# Edits to an antibody Fv designed against a YbaB/EbfC family protein

The target is a YbaB/EbfC DNA-binding family protein from Microbacterium.

Target sequence: MMGEQATLLERMQLLQEQGVALQEQLRASRREVEREISAYVGTEAVQVTVSLTETGFPAELEIHGPAKDRSAAEYTAAVNTAFLVTQATGAALPIEASRAIIAAVTSGEEPPSLTISDDFGQLAVTASFGSVRSVHLEDQWVRSCSDRVLAEEILRVAQQAAKASDTFHRFE

Starting Fv, numbered sequentially along each chain: VH: QVQLQESGPGLVKPSETLSLTCTVSGYLKLPFPEDNWIRQPFGKGLEWMGYIDYSGSTNFNPSLKNRVTISRDTSKNQFSLKLSSVTAADTAVYYCARAKNTLTMEYWGQGTTVTVSS VL: DIQMTQSPSSLSASVGDRVTITCRASQDINILINWYQQKPGKAPKLLIYYDDNLASGVPSRFSGSGSGTDYTFTISSLQPEDIATYFCQQLYRYSATFGGGTKLEIK

Computed backbone of the complex, before any changes:
């Protein structure tokens, strides 16, 4: 009992240290991606803002400003940047999410995720551990819908994907 | 509407490779498809074999991982299954299925019976 | 890995009855469960996905609920066309496992 308890404490400390190192690695990667996207998008791109609940789930999404060329590439970049930046400045990842990311990095496999599409396959959201990882938009849909409709549908599907991808029971 | 149809030999000899193709019509409605293979031995339950997603990434049932290959030919609107080193235990109805949500098989083919026999 | 224990294996009920079928997972699957209907000689048909979402065109008499390891599929008022075998399916960690099935017959 005493020896097993000491071993458990040592293993928990190692996992915590690995989690901290991984978080720093993720922050550096996020900064690099942010710099690359900023250089690519320019100043006349559509603006997207995302807010999260206290538990990190998508709460609101708004699309503003004139689009440069109103393409799926422009809107996908703006939406994915908004999720990336907002989630990066939020709370630290839960320990179980950190473990999954560490396991994926050491094994070369992607973290567990799932994808949800709308009823017409015009948008898809991939999420992992309650966080949105990517949004994919179909070009004709982006060109044919108002920014308000796009924002509402993207948020709705993102909320479904985040909820389904949450492997922890959230205490509320 | 999406329609799926399995094709391939109904009889395969032990130790050989089972090869099936699924032809998909109406593909343009689902730009982000996940394509799956599922089998059902006669009188038994369903067994998921694996998928290939819209990005080309694959995942396979761990119990079959070393024997299963799934591929896609987008120019023909087809995806395929290969199962190597078959035995009588691989005799089953084989279904192809398409999902728009991860591992959620909304569209199914009619199934094709494959018998492994000398 | 994850085992799905589906019960009962067979069930007989009258038209208009409420029918329940359960699946228990060997570990927490976080609502990642689907339900299918399969009629003899036919492919399965998706009814419920991610625990409680109705698939397109599925009647509202079908429903799902549950959490953690325990999940329930319900037909609120059994109809003659509901004669089939029903399967649950988990989808945790990039894989799928089906339950053993429940054969539903009408008296």
């Amino acid at each position: 009992m005493m020896g097993e308890q000491a071993t458990l404490l040592e293993r928990m400390q190692l996992l915590q240290e690995q989690g901290v190192a991984l978080q720093e690695q993720l922050r550096a990667s996020r900064r690099e991606v942010e710099r690359e996207i900023s250089a690519y998008v320019g100043t006349e791109a559509v603006q997207v803002t995302v807010s999260l609940t206290e538990t990190g789930f998508p709460a609101e999404l708004e699309i503003h400003g004139p689009a440069k060329d109103r393409s799926a590439a422009e809107y996908t970049a703006a939406v994915n940047t908004a999720f990336l930046v907002t989630q990066a400045t939020g709370a630290a990842l839960p320990i179980e999410a950190s473990r999954a990311i560490i396991a994926a990095v050491t094994s070369g496999e992607e973290p567990p995720s799932l994808t949800i599409s709308d009823d017409f396959g015009q948008l898809a959201v991939t999420a992992s551990f309650g966080s949105v990882r990517s949004v994919h938009l179909e070009d004709q849909w982006v060109r044919s819908c108002s920014d308000r409709v796009l924002a509402e549908e993207i948020l709705r599907v993102a909320q479904q994907a985040a909820k389904a991808s949450d492997t922890f029971h959230r205490f509320e | 509407q999406v329609q799926l149809q399995e094709s391939g030999p109904g009889l395969v000899k032990p130790s050989e490779t089972l090869s099936l193709t699924c032809t998909v019509s109406g593909y343009l409605k689902l730009p982000f498809p996940e394509d799956n293979w599922i089998r059902q031995p006669f009188g038994k339950g369903l067994e998921w074999m694996g998928y290939i997603d819209y990005s080309g990434s694959t995942n396979f049932n761990p119990s079959l991982k070393n024997r299963v290959t799934i591929s896609r030919d987008t120019s023909k609107n087809q995806f395929s299954l290969k199962l190597s080193s078959v035995t009588a235990a691989d005799t089953a109805v084989y279904y192809c299925a398409r999902a728009k949500n991860t591992l959620t098989m909304e569209y199914w083919g009619q199934g094709t019976t494959v018998t492994v026999s000398s | 890995d994850i085992q799905m224990t589906q019960s009962p294996s067979s069930l007989s009920a009258s038209v208009g009855d409420r029918v329940t079928i359960t699946c228990r997972a060997s570990q927490d699957i976080n609502i990642l469960i689907n339900w299918y209907q399969q009629k003899p000689g036919k492919a399965p048909k998706l009814l419920i996905y991610y625990d409680d979402n109705l698939a397109s065109g599925v009647p509202s008499r079908f429903s799902g609920s549950g959490s953690g390891t325990d999940y329930t599929f319900t037909i609120s008022s059994l109809q003659p066309e509901d004669i089939a075998t029903y399967f649950c399916q988990q989808l945790y960690r990039y894989s799928a496992t089906f339950g053993g099935g429940t054969k539903l017959e009408i008296k």

All structures and effects on binding described here are computed predictions, and none has been tested by experiment.

Trial 1. Heavy-chain asparagine 101 is changed to arginine. In the starting design, which is the first parent sequence, this asparagine lies against target Ile116 and hydrogen-bonds to the backbone of target Ser117. The variant is predicted to bind much more weakly. No reliable complex is modeled, possibly because the long, charged arginine cannot fit where a short amide reaches the target backbone.

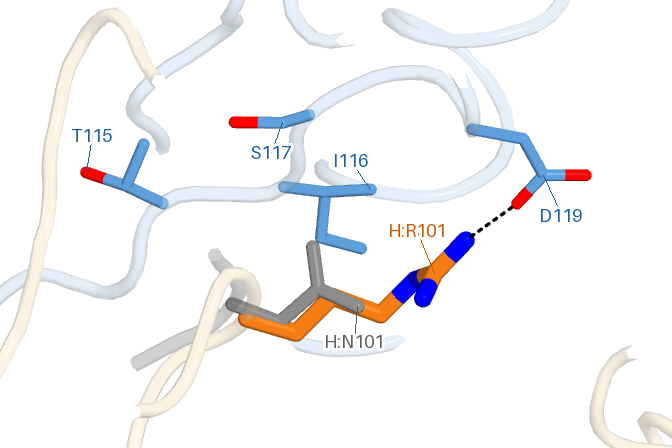
Heavy-chain asparagine 101 (gray) to arginine (orange), with target Thr115, Ile116, Ser117 and Asp119 in blue. These views use one predicted model apiece and draw its polar contacts as dashes; the text follows the consensus of the predictions, so the two can differ.

Trial 2. The edits are heavy-chain phenylalanine 32 to leucine, heavy-chain lysine 100 to leucine and light-chain leucine 32 to serine. The phenylalanine contacts target Leu123, Ala124 and His136. The lysine hydrogen-bonds with target Ser117 and Asp119 and forms a salt bridge with the latter, while the leucine meets target Leu114 and Ala164. Predicted binding is much weaker, and the Fv cannot be placed with confidence. Losing a charge pair while shrinking two hydrophobic side chains is a plausible cause, though the effects cannot be separated.

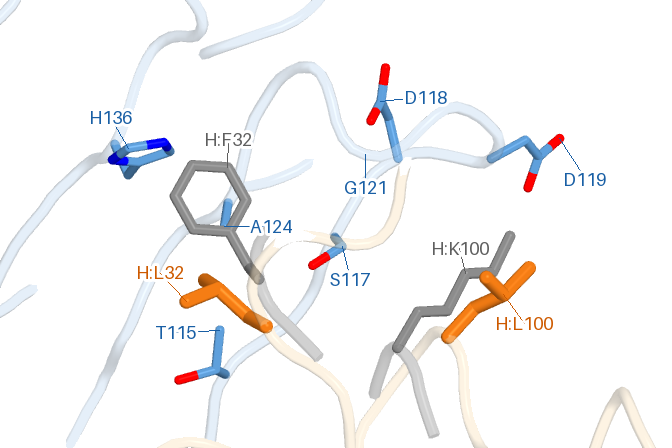
Heavy-chain phenylalanine 32 to leucine and lysine 100 to leucine, with target Ser117, Asp119, Ala124 and His136.

Trial 3. Light-chain asparagine 30, which hydrogen-bonds to the backbone of target Asp166, is changed to aspartate. This design is predicted to bind more tightly and becomes the parent sequence. The aspartate trades that bond for contact with target Thr167, and light-chain Leu32 loses its contact with target Ala164. The hydrogen bond appears dispensable, but the contacts do not clearly explain the gain.

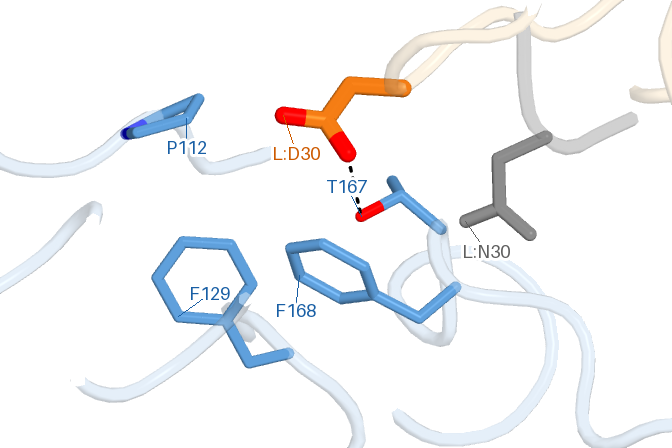
Light-chain asparagine 30 to aspartate near target Thr167 and Phe168, with the earlier binder superimposed on the new pose.

Trial 4. Light-chain tyrosine 50, which rests against target Ile116 and Ala164, is changed to threonine. The edited Fv is predicted to bind far more weakly and has no well-defined position on the target. Threonine is probably too short to span these strand and helix residues as the aromatic ring does.

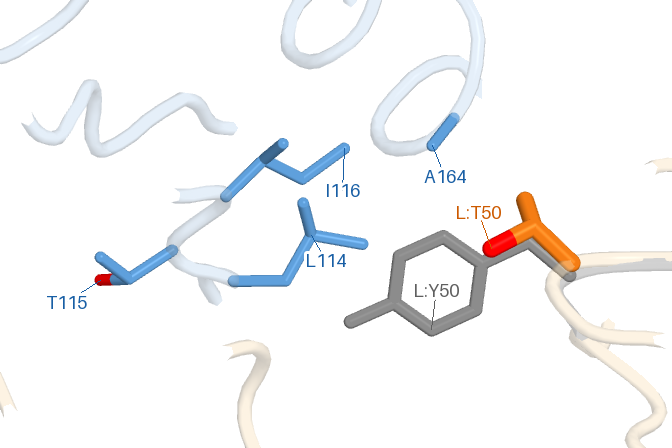
Light-chain tyrosine 50 to threonine near target Ile116 and Ala164, with the variant superimposed on the parent pose.

Trial 5. Heavy-chain proline 31, in contact with target Gly121 and Glu138, is changed to tyrosine. Weaker binding is predicted. Despite its size, the tyrosine only grazes target Gly121, which suggests that the compact, rigid proline fits better against these target loops.

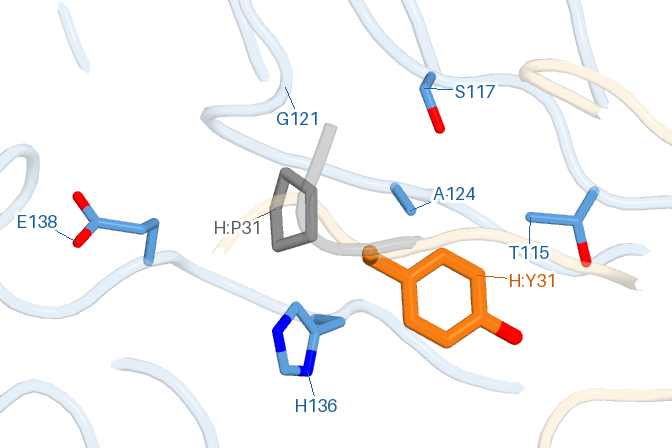
Heavy-chain proline 31 to tyrosine, with target Gly121, His136 and Glu138.

Trial 6. Heavy-chain phenylalanine 32 to tryptophan is combined with light-chain aspartate 30 to serine. The phenylalanine sits against target Leu123, Ala124 and His136, and the aspartate against target Thr167. The result is predicted to bind more tightly, and both edits enter the parent sequence. The Fv shifts on the target, and the tryptophan keeps the old contacts while adding target Gln122, Leu137 and Glu138. The serine touches target Thr167 and Phe168, and heavy-chain Lys29 now meets target Gly121 and forms a salt bridge with Glu138. The broader indole ring probably contributes by covering more of the target strands, although neither edit is tested alone.

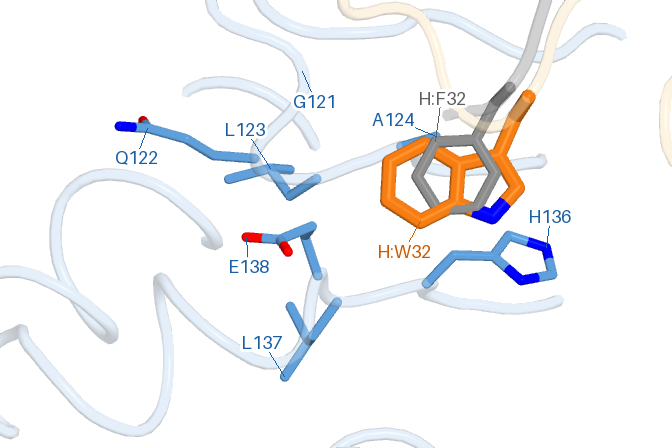
Heavy-chain phenylalanine 32 to tryptophan, with target Gln122, Leu123, Ala124, His136, Leu137 and Glu138.

Trial 7. In the heavy chain, lysine 100 is changed to histidine and asparagine 101 to threonine. The lysine contacts target Ser117 and pairs with target Asp119, and the asparagine engages target Ile116 and the Ser117 backbone. The variant is predicted to bind much more weakly, and its placement is uncertain. Either edit could be responsible: histidine is short and mostly uncharged, a poor substitute in a salt bridge, and branched threonine may not reach the target backbone.

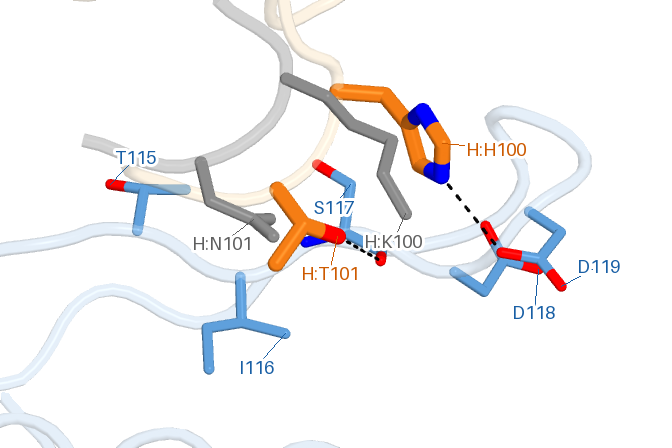
Heavy-chain lysine 100 to histidine and asparagine 101 to threonine, with target Ile116, Ser117 and Asp119.

Trial 8. The edits are heavy-chain tryptophan 32 to phenylalanine and light-chain tyrosine 50 to phenylalanine. The tryptophan covers target Gln122 to Ala124 and His136 to Glu138, and the tyrosine contacts target Ile116 and Ala164. Binding is predicted to weaken greatly. Light-chain Phe50 keeps the tyrosine's contacts, whereas heavy-chain Phe32 retains only target Ala124. Heavy-chain Lys29 also leaves target Gly121, and heavy-chain Tyr54 loses a hydrogen bond to target Thr126. These losses point to the smaller heavy-chain ring, but a role for the missing light-chain hydroxyl is not excluded.

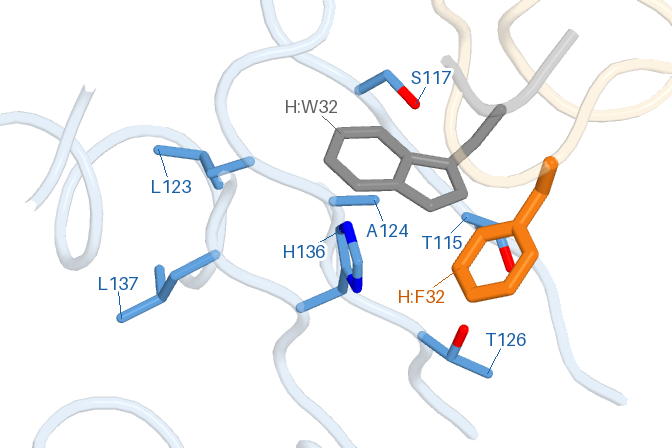
Heavy-chain tryptophan 32 to phenylalanine, with target Leu123, Ala124, Thr126, His136 and Leu137.

Trial 9. This trial changes heavy-chain leucine 30 to asparagine, heavy-chain tyrosine 54 to threonine and light-chain tyrosine 94 to arginine. The leucine brushes target Ser117. The heavy-chain tyrosine contacts target Thr115 and His136 and hydrogen-bonds to Thr126 and His136, and the light-chain tyrosine lies on target Pro112. The design is predicted to bind more weakly. The threonine makes no lasting contact, the asparagine only skims target Ser117 and Gly121, and the arginine just reaches target Glu110 and Ser113. Heavy-chain Trp32 gains target Gly121, but heavy-chain Lys29 loses that residue and its salt bridge. Removing the hydrogen-bonding heavy-chain tyrosine is a likely cause, though it is not isolated.

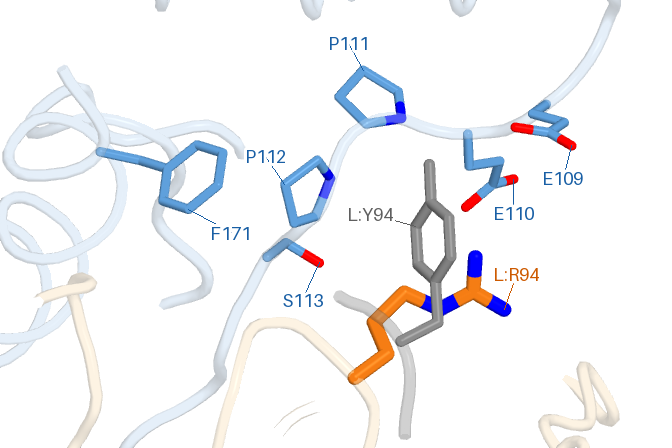
Light-chain tyrosine 94 to arginine, with target Glu110, Pro112 and Ser113.

Trial 10. Light-chain serine 30, which touches target Thr167 and Phe168, is changed to glycine. Predicted binding is essentially unchanged, and the parent sequence keeps serine. The glycine makes only faint contact with target His169, while light-chain Ile31 gains target Ala164 and light-chain Tyr94 hydrogen-bonds to the backbone of target Pro111. These gains may offset the lost side chain.

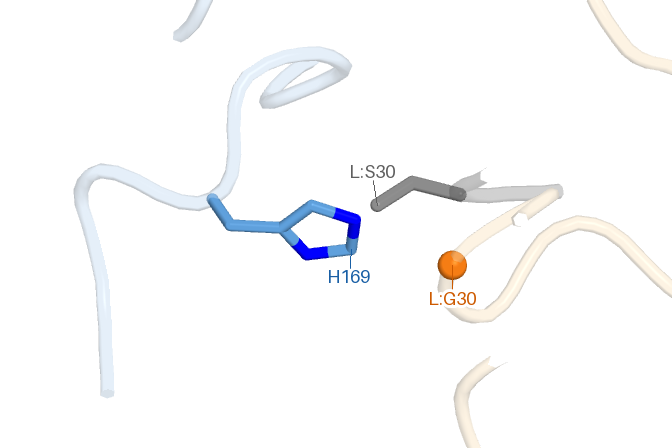
Light-chain serine 30 to glycine near target His169, with the earlier binder superimposed on the new pose.

Trial 11. The light chain receives isoleucine 29 to arginine, arginine 93 to asparagine and tyrosine 94 to asparagine. The isoleucine lightly touches target Arg170, while target Pro112 is grazed by the original arginine and contacted more fully by the tyrosine. This Fv is predicted to bind more tightly, so all three edits are carried forward. Light-chain Arg29 has no persistent target contact, and light-chain Asn93 remains marginal to Pro112. Light-chain Asn94 hydrogen-bonds to the backbone of target Ser113. A short amide may suit this loop backbone, but the gain can be assigned only to the edits together.

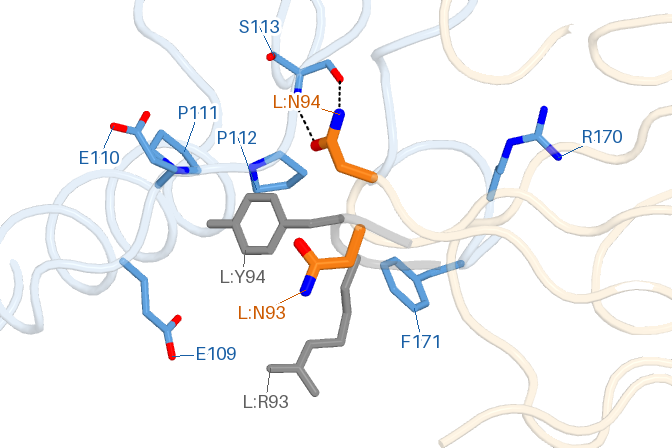
Light-chain tyrosine 94 to asparagine and arginine 93 to asparagine, with target Pro111, Pro112, Ser113 and Arg170.

Trial 12. Light-chain leucine 32, which sits against target Ala164, is changed to glutamate. Much weaker binding is predicted. The glutamate still touches that alanine, but light-chain Ser30 loses a hydrogen bond to the backbone of target Thr167, and the bond between heavy-chain Lys100 and target Ser117 rearranges. The likely penalty is the cost of stripping water from a carboxylate placed against a nonpolar surface.

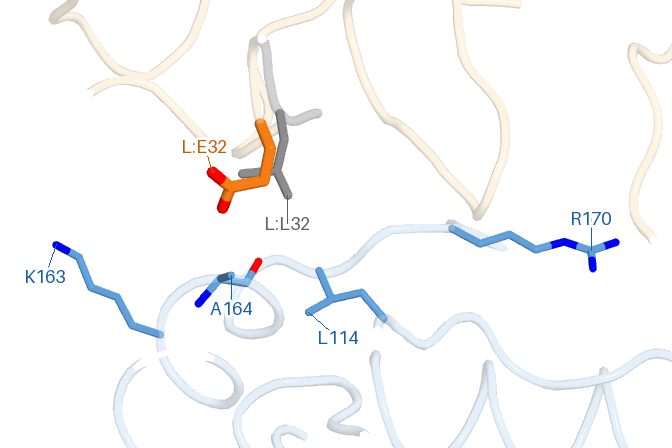
Light-chain leucine 32 to glutamate, with target Leu114, Lys163, Ala164 and Arg170.

Trial 13. The edits are heavy-chain leucine 30 to serine, heavy-chain threonine 102 to leucine and light-chain isoleucine 31 to glycine. The original leucine brushes target Ser117, and the isoleucine has no stable contact. The threonine lies against target Leu114 and hydrogen-bonds to the target Thr115 backbone through both its own backbone and its hydroxyl. The variant is predicted to bind far more weakly, and no dependable complex emerges. Leucine cannot supply the hydroxyl bond and may crowd the backbone pairing, although the other edits could also unsettle their loops.

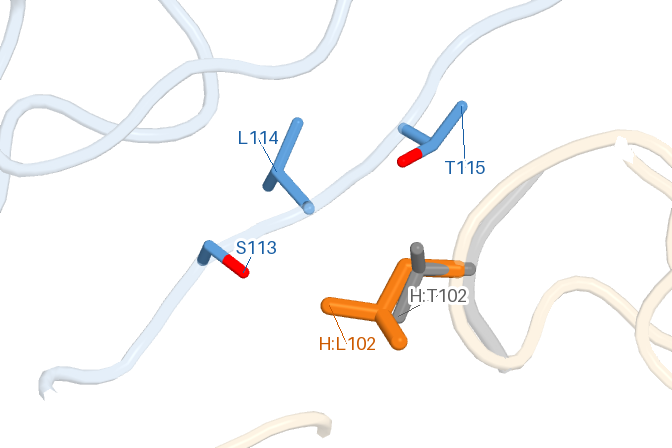
Heavy-chain threonine 102 to leucine near target Ser113, Leu114 and Thr115, with the variant superimposed on the parent pose.

Trial 14. Heavy-chain lysine 29 to proline is paired with light-chain isoleucine 31 to methionine. The lysine contacts target Gly121 and forms a salt bridge with Glu138, whereas the isoleucine has no consistent target partner. The design is predicted to bind about as tightly as the parent sequence, and neither edit is kept. The proline rests on target Phe120 and makes a backbone hydrogen bond with target Gly121, and the methionine backbone bonds to target Arg170. These contacts may compensate for the lost salt bridge.

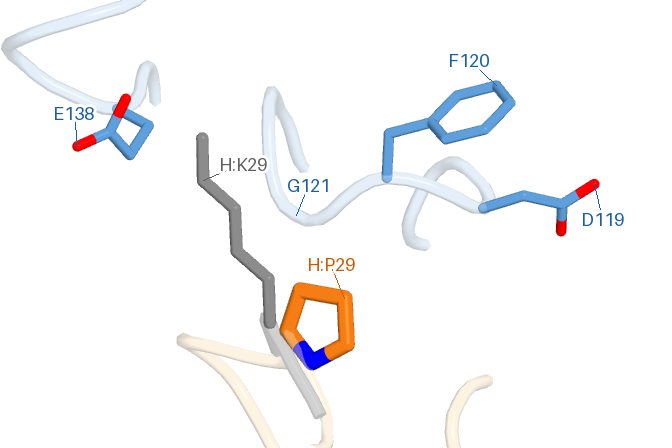
Heavy-chain lysine 29 to proline, with target Phe120, Gly121 and Glu138.

The best design is that of trial 11, which is predicted to bind much more tightly than the starting Fv. It carries heavy-chain Trp32 and light-chain Arg29, Ser30, Asn93 and Asn94.

Final Fv: VH: QVQLQESGPGLVKPSETLSLTCTVSGYLKLPWPEDNWIRQPFGKGLEWMGYIDYSGSTNFNPSLKNRVTISRDTSKNQFSLKLSSVTAADTAVYYCARAKNTLTMEYWGQGTTVTVSS VL: DIQMTQSPSSLSASVGDRVTITCRASQDRSILINWYQQKPGKAPKLLIYYDDNLASGVPSRFSGSGSGTDYTFTISSLQPEDIATYFCQQLYNNSATFGGGTKLEIK

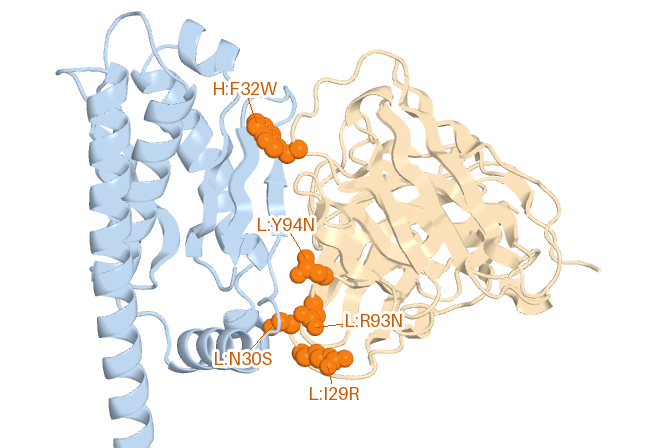
The final complex, with the target in pale blue, the binder in pale orange and side chains that differ from the start as orange spheres.

The predictions favor a binder whose third heavy-chain loop follows the target from Leu114 to Asp119. Heavy-chain Lys100 supplies a positive charge for target Asp119, and the short polar side chains of heavy-chain Asn101 and Thr102 bond to the strand backbone. Large aromatic residues are favored around this core: heavy-chain Trp32 over target Leu123, Ala124 and His136, heavy-chain Tyr54 at target His136, and light-chain Tyr50 across target Ile116 and Ala164. Compact proline is favored at heavy-chain 31, nonpolar leucine at light-chain 32 and, less certainly, a short amide at light-chain 94. Light-chain 30 and heavy-chain 29 appear more tolerant. The predictions disfavor shrinking the core aromatics, placing a negative charge against target Ala164, and replacing heavy-chain residues 100 to 102, since every variant edited in that stretch is predicted to bind much more weakly.